# Fitting an antibody Fv to the helices of a DUF465 protein

The site on this DUF465 domain-containing protein from Pseudomonadota posed a problem of mixed chemistry. Its helices and connecting loop set leucines and alanines beside long polar and charged side chains, so a binder had to cover hydrocarbon without leaving buried charges unpaired. Every structure and outcome here came from a prediction model, and binding was never measured.

Target sequence: MNMHHEMSHDEIVRCKLTALRMEHRDLDEAIAALSSQQLTSSISLQRLKKQKLSLKDQIARLEDELTPDIIA

Starting Fv: VH: EVQLVESGGGLVQPGGSLRLSCAASGYTYLVDVMNWVRQAPGKGLEWVGDIDTRIGETNYNQNFKDRFTISRDKSKNTAYLQMNSLRAEDTAVYYCARSPFDVAKNTPSWYWGQGTLVTVSS VL: DIQMTQSPSSLSASVGDRVTITCRASESINEDDGSVLNWFQQKPGKAPKLLIYSTSNLQSGVPSRFSGSGSGTDFTLTISSLQPEDFATYYCHQESLESQAFGQGTKVEIK

Backbone model:
């Protein structure tokens, strides 16, 4: 008999969240690195900050999709 | 090396539609914007719009906002320009241009495709 | 959207001449607000090439005879000693997080 595991909605959402949280951390590190330097392009720093804010919003929306645990 | 190849240009009648593609190859940047810029014969450069390749956010020249749509397929590293309700004045060479920023070098760059000709004529 | 107006629309010059091209923006360009001014060069049948970014920063590989200056609404591209390869059309370019604009171009021709 062939056992087939399909990801549940929550498993799919948690995989997406893991990837987005890594991206958000990468942007945080890039922003910190540029903020410690003499910038040649202020627009690029502002783009990174805008991307970080967008990822934060996406993360929040996905977190709201997770099914809460129920305790008896 | 960054390379950009536009495709999808051609002859179309007024009122028609056309979708242009811009396939990018090369290094992936944290800050990377794909731009559409057009140039009518004998005329100057005109920005059409852009898209942030990471988050998919778009901006448009207000002259085109209601007729043109920019999108991307992140998995194919490709940007698209959907043009609807085309008019004779839309006849131009359409360039895609990638404007990344190299965080480590603290420098911007611009890479341009060869351009694809769109002719709107009855 | 910011409108960019270049002056002159065309000029004729000789090798060795100092060339000045100006660009005026309809609104102030302030880098603290994320708005920058760039300069591009375009030769016939070719895609544009970035020369100067953020007012005065020279792109890698661009000769030092090119320089940019300005603030607010008024910006200048200067070629200190024109060379044969500099005959081209030059565009100023404003970009921000939400919009971009090119000037109408300045054609530099050999006299």
């Amino acid at each position: 008999m062939n056992m087939h595991h399909e990801m549940s909605h929550d498993e799919i959402v948690r995989c997406k969240l893991t990837a987005l949280r890594m991206e958000h951390r990468d942007l945080d590190e890039a922003i910190a690195a540029l903020s410690s330097q003499q910038l040649t392009s202020s627009i690029s720093l502002q783009r990174l900050k805008k991307q970080k804010l967008s990822l934060k919003d996406q993360i929040a929306r996905l977190e709201d999709e997770l099914t809460p645990d129920i305790i008896a | 090396e960054v390379q950009l190849v536009e495709s999808g240009g051609g002859l179309v009648q007024p009122g028609g539609s056309l979708r242009l593609s811009c396939a990018a190859s090369g290094y992936t940047y944290l800050v990377d914007v794909m731009n559409w810029v057009r140039q009518a014969p004998g005329k100057g450069l005109e920005w059409v719009g852009d898209i942030d390749t990471r988050i998919g956010e778009t901006n448009y020249n207000q002259n085109f906002k209601d007729r043109f749509t920019i999108s991307r397929d992140k998995s194919k590293n490709t940007a698209y320009l959907q043009m609807n309700s085309l008019r004779a004045e839309d006849t131009a060479v359409y360039y895609c241009a990638r404007s990344p920023f190299d965080v480590a070098k603290n420098t911007p760059s611009w890479y341009w495709g060869q351009g694809t000709l769109v002719t709107v004529s009855s | 959207d910011i409108q960019m107006t270049q002056s002159p629309s065309s000029l004729s010059a000789s090798v060795g001449d100092r060339v000045t091209i100006t660009c005026r923006a309809s609104e102030s360009i302030n880098e603290d607000d994320g708005s920058v001014l760039n300069w591009f060069q375009q030769k016939p049948g070719k895609a544009p090439k970035l020369l100067i970014y953020s007012t005065s920063n020279l792109q890698s590989g661009v000769p030092s005879r090119f320089s940019g200056s300005g603030s607010g609404t008024d910006f200048t591209l200067t070629i200190s000693s024109l060379q044969p390869e500099d005959f081209a059309t030059y565009y100023c370019h404003q970009e921000s997080l939400e919009s971009q604009a090119f000037g109408q171009g300045t054609k530099v021709e050999i006299k």

Numbering runs sequentially along each chain. HC and LC mark the antibody's heavy and light chains, and residues without a prefix belong to the target. Each mutant was compared with the parent sequence, the best design up to that point.

## HC F101I/N106Q

HC F101I/N106Q left computed binding essentially unchanged, and the parent sequence stayed. The phenylalanine had spanned L34, S41 and S44, whereas isoleucine reached only S44. The glutamine rested against Q37, giving up the asparagine's hydrogen bonds to Q38 and T40. A new hydrogen bond from HC R54 to Q51 may have compensated.

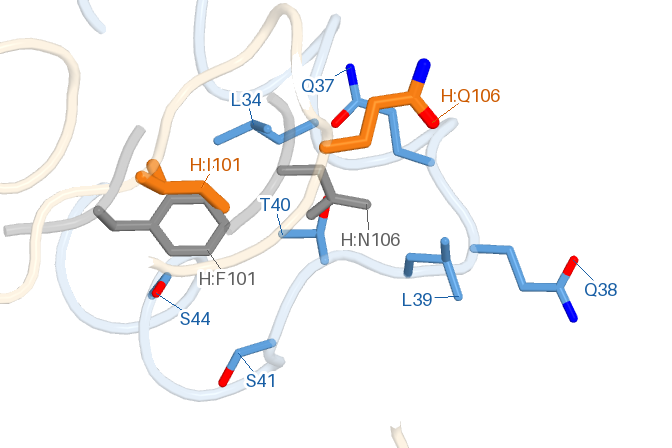
HC F101I/N106Q near L34, Q37, T40 and S44, with old side chains gray, new ones orange and target residues blue. The close-ups each come from a single predicted structure, whose polar contacts are dashed; some don't hold up in repeat predictions, and the text doesn't count them.

## HC T107P/LC L97F

HC T107P/LC L97F scored far below the parent sequence and was discarded. The threonine had only grazed T40, while the leucine had lain against Q46 and R47. No reliable pose emerged, so it is only a guess that proline distorted CDR-H3.

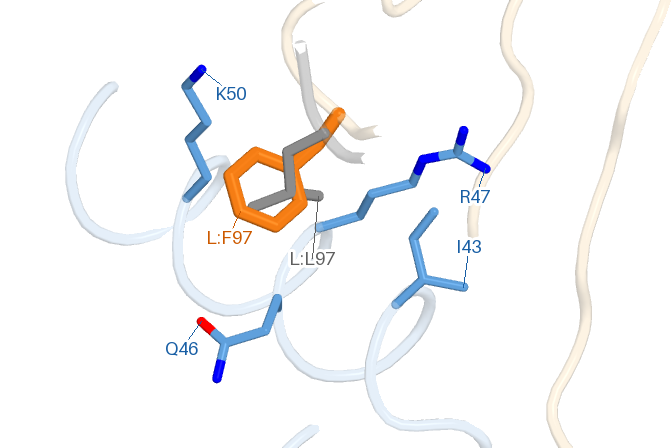
LC L97F with I43, Q46, R47 and K50.

## HC L30I/V31I

HC L30I/V31I was a better predicted binder and became the parent sequence. HC I30 settled against A30, which the leucine had merely brushed, and HC I31 added S44 to the valine's contacts with R47 and L48. R47 also switched its salt bridge from LC E95 to HC D52. The isoleucines probably fitted the helical surface more closely, though their contributions could not be separated.

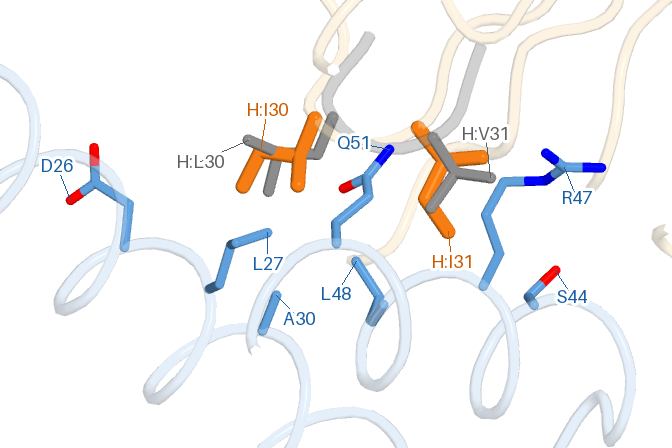
HC L30I/V31I beside A30, S44, R47 and L48.

## HC D52E/N106I

Computed binding went down with HC D52E/N106I, which was dropped. The aspartate had paired with R47 and hydrogen-bonded to Q51. Glutamate kept the charge but made neither interaction, suggesting that length mattered. The isoleucine, lacking a polar side chain, lost the asparagine's hydrogen bonds to Q37 and the L39 backbone.

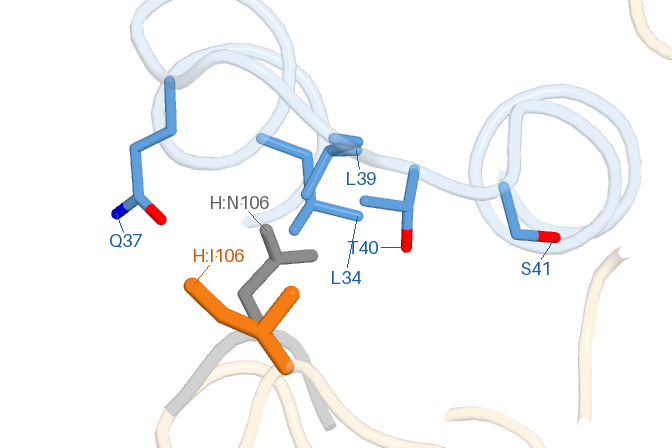
HC N106I near Q37, L39 and T40.

## HC I31W/E57Y/LC G34S/L97M

HC I31W/E57Y/LC G34S/L97M was a much poorer predicted binder and was not kept. It could not be placed with confidence. Tryptophan may have been too large for the space against S44, R47 and L48, and tyrosine could not replace the salt bridge from HC E57 to K50, but the LC substitutions could also have contributed.

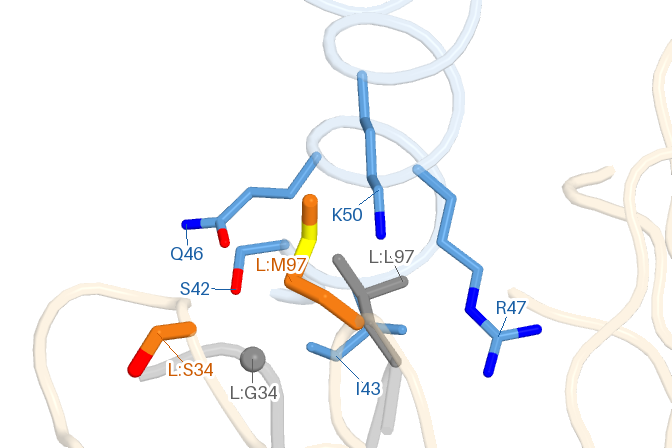
LC G34S/L97M with S42, I43, Q46, R47 and K50.

## HC I30V/LC L97F

HC I30V/LC L97F scored below the parent sequence, which was retained. The shorter valine loosened the contact with A30, and the phenylalanine traded I43 for K50 while staying on Q46 and R47. This ring was therefore compatible with a pose, casting more suspicion on the earlier HC T107P.

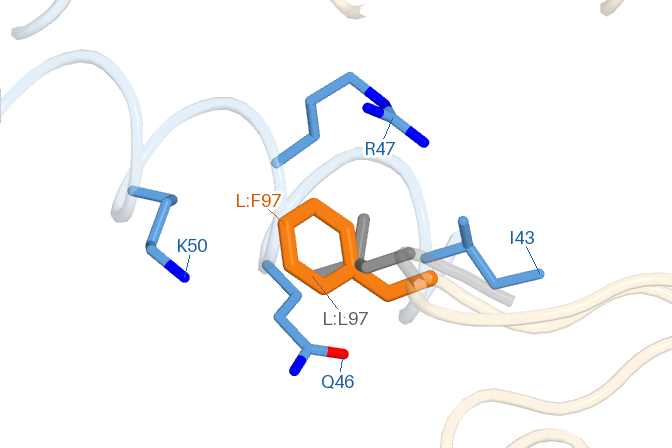
LC L97F against I43, Q46, R47 and K50.

## HC I31V/LC E95F

With HC I31V/LC E95F, computed binding fell sharply, and the mutant was set aside. It had no dependable pose. Valine at HC 31 had been accommodated in the starting design, so the likelier cause was the bulky ring replacing LC E95, which had sat against I43.

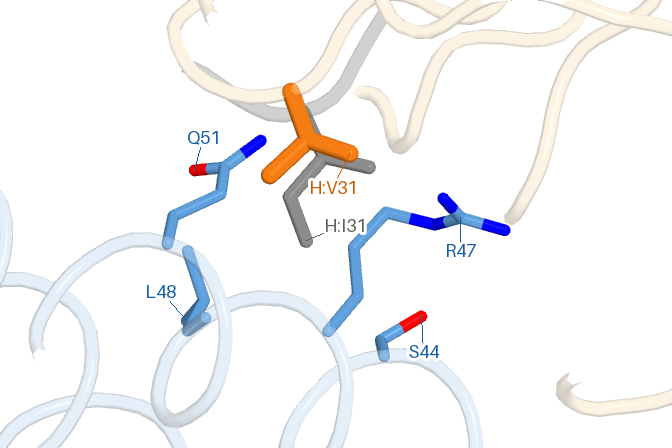
HC I31V laid onto the parent's pose, with S44, R47, L48 and Q51.

## HC I30L/E57T

HC I30L/E57T was a poorer predicted binder and went no further. The leucine exchanged packing on A30 for a backbone hydrogen bond to Q51. Threonine, short and neutral, lost the salt bridge to K50, and R47 returned from HC D52 to LC E95. Weaker charge pairing plausibly contributed.

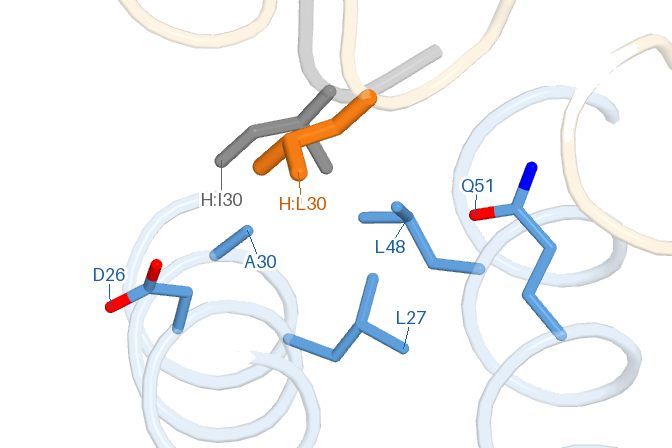
HC I30L among L27, A30, L48 and Q51.

## HC R54Y/V103I/LC Y53W/S96T

Computed binding went up with HC R54Y/V103I/LC Y53W/S96T, making it the parent sequence. HC Y54 kept the arginine's packing on L27 and Q51, although E23 lost its salt bridges to both that arginine and HC K74. The extra carbon of HC I103 extended its cover from A30 and L34 to A33. Neither LC substitution made a firm contact, but LC D32 and D33 gained backbone hydrogen bonds to S42 and Q46. Better hydrophobic coverage was a reasonable explanation, without credit going to any one substitution.

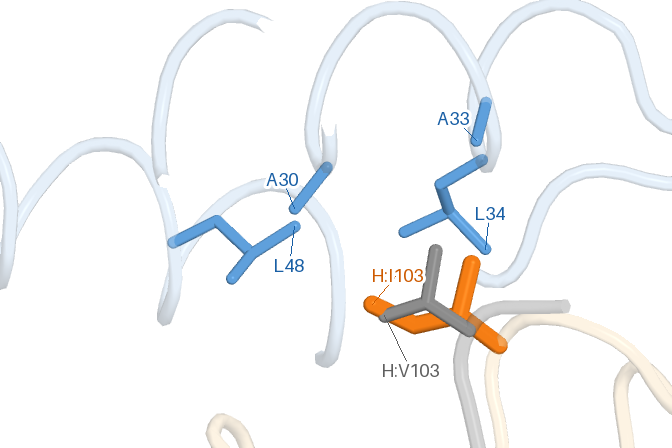
HC V103I beside A30, A33 and L34.

## HC Y54D/LC D32S

HC Y54D/LC D32S scored below the parent sequence and was dropped. The aspartate lost L27 and probably put an unwelcome negative charge near E23. The serine lost the backbone hydrogen bond to S42, and HC I103 came away from A33, L34 and Q37.

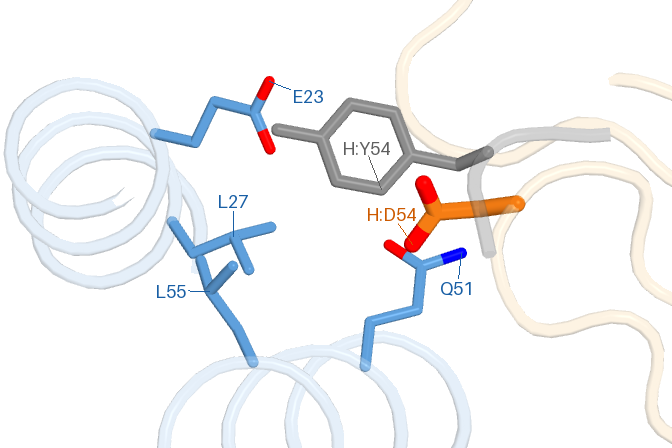
HC Y54D with E23, L27, Q51 and L55.

## HC D52E/LC D33E

HC D52E/LC D33E sent computed binding far down and was discarded. No convincing complex was modelled. Both charges were conserved, so the added length presumably disturbed the contacts of HC D52 with R47 and Q51, or of the LC D33 backbone with Q46. HC D52E had now appeared in both this decline and an earlier one, though never alone.

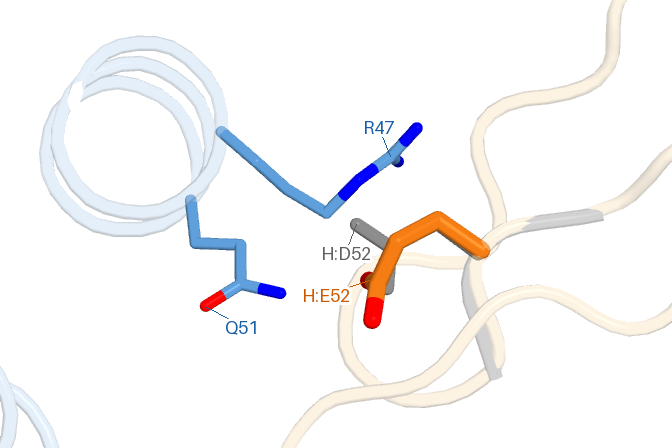
HC D52E laid onto the parent's pose, with R47 and Q51.

## HC I30Y/I31S

HC I30Y/I31S was a far poorer predicted binder, and the parent sequence stood. The tyrosine reached L27 and L48 but lost the backbone hydrogen bond to Q51. The serine hydrogen-bonded to the S44 backbone while giving up L48. HC D52 also lost its salt bridge to R47, and HC Y54 left L27, suggesting that the new contacts displaced more useful ones.

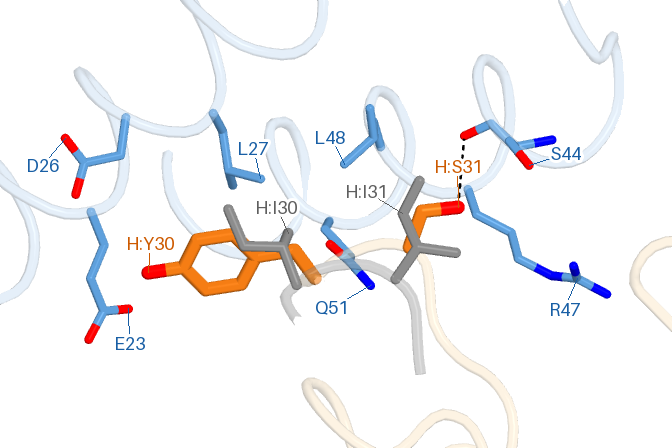
HC I30Y/I31S near L27, S44, L48 and Q51.

## LC D33G/V36I

Computed binding went down for LC D33G/V36I, which was not carried forward. LC I36 touched I43 just as the valine had. Glycine lost the backbone hydrogen bond to Q46, perhaps by making CDR-L1 more flexible, and HC I103 slipped off A33.

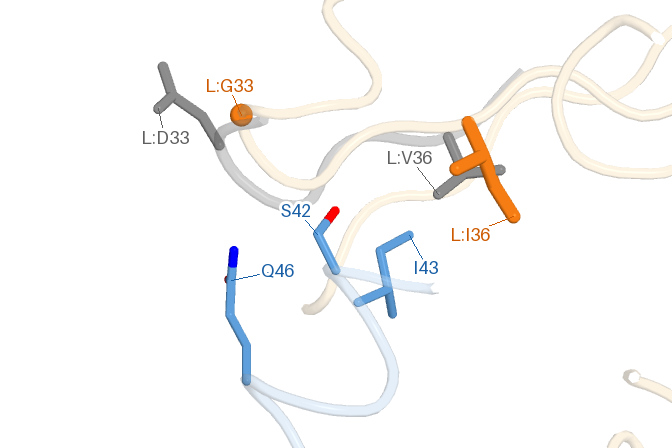
LC D33G/V36I with S42, I43 and Q46.

## HC V33A/LC D32Y

HC V33A/LC D32Y scored far below the parent sequence and was abandoned. Alanine hardly reached R47, which the valine had supported, and the tyrosine lost the backbone hydrogen bond to S42 without finding another partner. HC I30 also lost its bond to Q51 and HC I103 its contact with L34, hinting at a broader loosening.

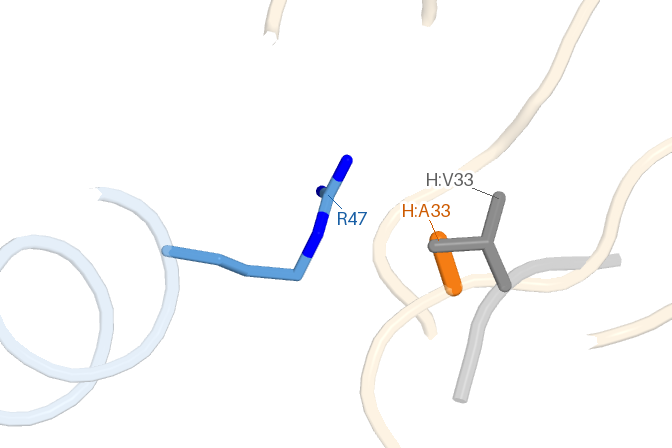
HC V33A beside R47.

## HC P100V/LC L97I

HC P100V/LC L97I scored above the parent sequence and replaced it. LC I97 kept the leucine's contacts with I43, Q46 and R47 and added K50, so its branching may have better suited these side chains' hydrocarbon portions. HC Y54 also gained packing on E23. Neither residue at HC 100 touched the target consistently, so any effect there was probably indirect.

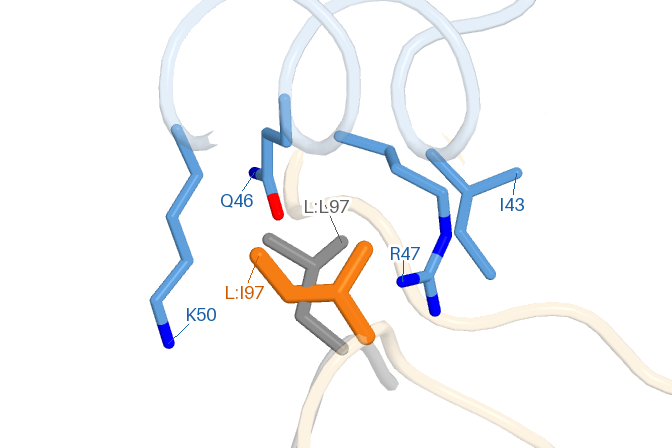
LC L97I against I43, Q46, R47 and K50.

## HC I31Y/D52W/LC D32T/I97Y

Computed binding dropped steeply with HC I31Y/D52W/LC D32T/I97Y, and the parent sequence was kept. The pose was too uncertain to interpret. Aromatic rings had replaced both isoleucines and the aspartate that held R47 and Q51, making crowding and a lost charge pair plausible causes. LC D32 had only skimmed S42.

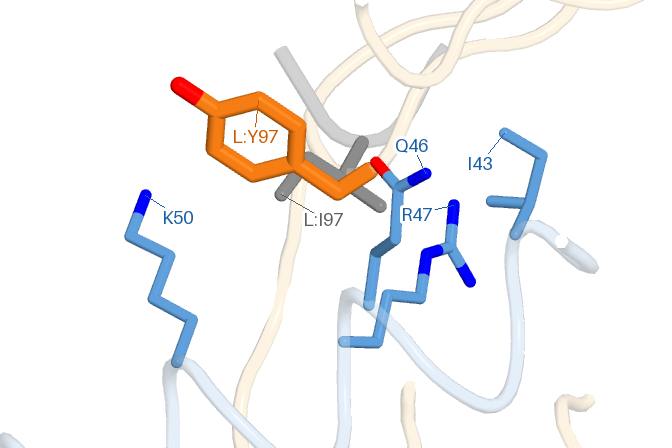
LC I97Y with I43, Q46, R47 and K50.

## HC I30Y/E57D/I103V/LC G34Y

HC I30Y/E57D/I103V/LC G34Y was a much poorer predicted binder and was set aside. HC D57 preserved the salt bridge to K50, and the tyrosines added packing, HC Y30 on L27 and LC Y34 on S42 and Q46. However, HC V103 lost A33 and the backbone bond to Q37, LC D33 lost its bond to Q46, and LC E98 lost its salt bridge to K50. The rings may have unsettled neighbouring contacts.

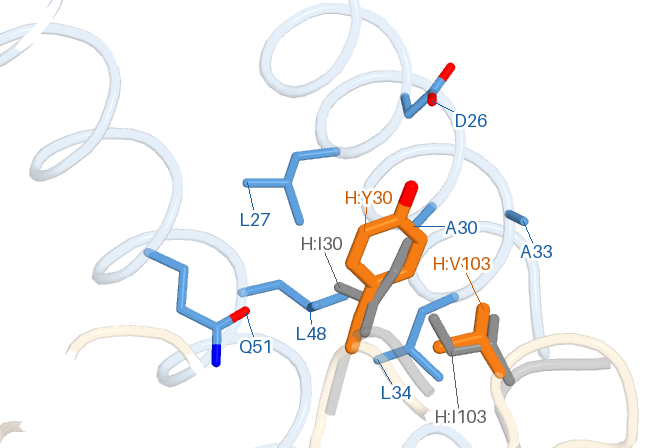
HC I30Y/I103V near L27, A30, A33, L34 and Q51.

## What the target asks of a binder

The best design carried HC L30I/V31I/R54Y/P100V/V103I and LC Y53W/S96T/L97I. It was a far better predicted binder than the starting Fv, with an interface modelled at moderate confidence.

Final Fv: VH: EVQLVESGGGLVQPGGSLRLSCAASGYTYIIDVMNWVRQAPGKGLEWVGDIDTYIGETNYNQNFKDRFTISRDKSKNTAYLQMNSLRAEDTAVYYCARSVFDIAKNTPSWYWGQGTLVTVSS VL: DIQMTQSPSSLSASVGDRVTITCRASESINEDDGSVLNWFQQKPGKAPKLLIWSTSNLQSGVPSRFSGSGSGTDFTLTISSLQPEDFATYYCHQETIESQAFGQGTKVEIK

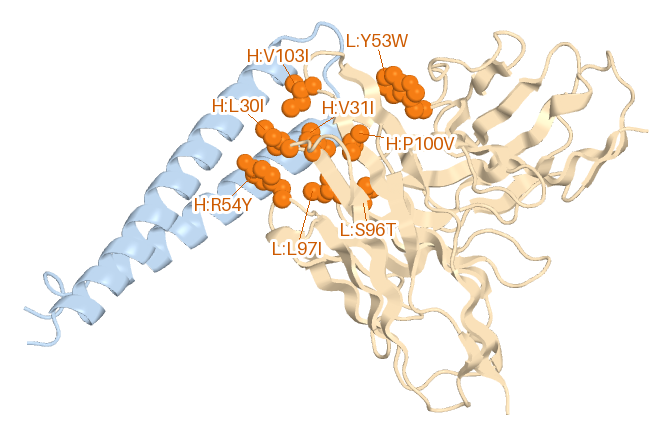
The final complex, with the target pale blue, the binder pale orange and side chains that differ from the start as orange spheres.

Since substitutions always came in groups, individual preferences remained inferences. The predictions favored branched aliphatic side chains across the helices: HC I31 on S44 and L48, HC V33 on R47, HC I103 on A30, A33 and L34, and LC I97 on I43, Q46, R47 and K50. Aromatic rings fitted at HC Y54, over E23 and L27, and at HC F101, over L34, S41 and S44.

The favored polar partners were a short carboxylate at HC D52 for R47 and Q51, and acids at HC E57 and LC E98 for K50. Hydrogen bonds involving backbone atoms tied HC I30 to Q51, HC N106 to L39 and LC D33 to Q46. Salt bridges to E23 appeared dispensable.

The predictions argued against rings at HC 30 and 31 or LC 95 and 97, lengthening HC D52, shrinking HC V33, placing an acid at HC 54, and altering LC 32 to 34.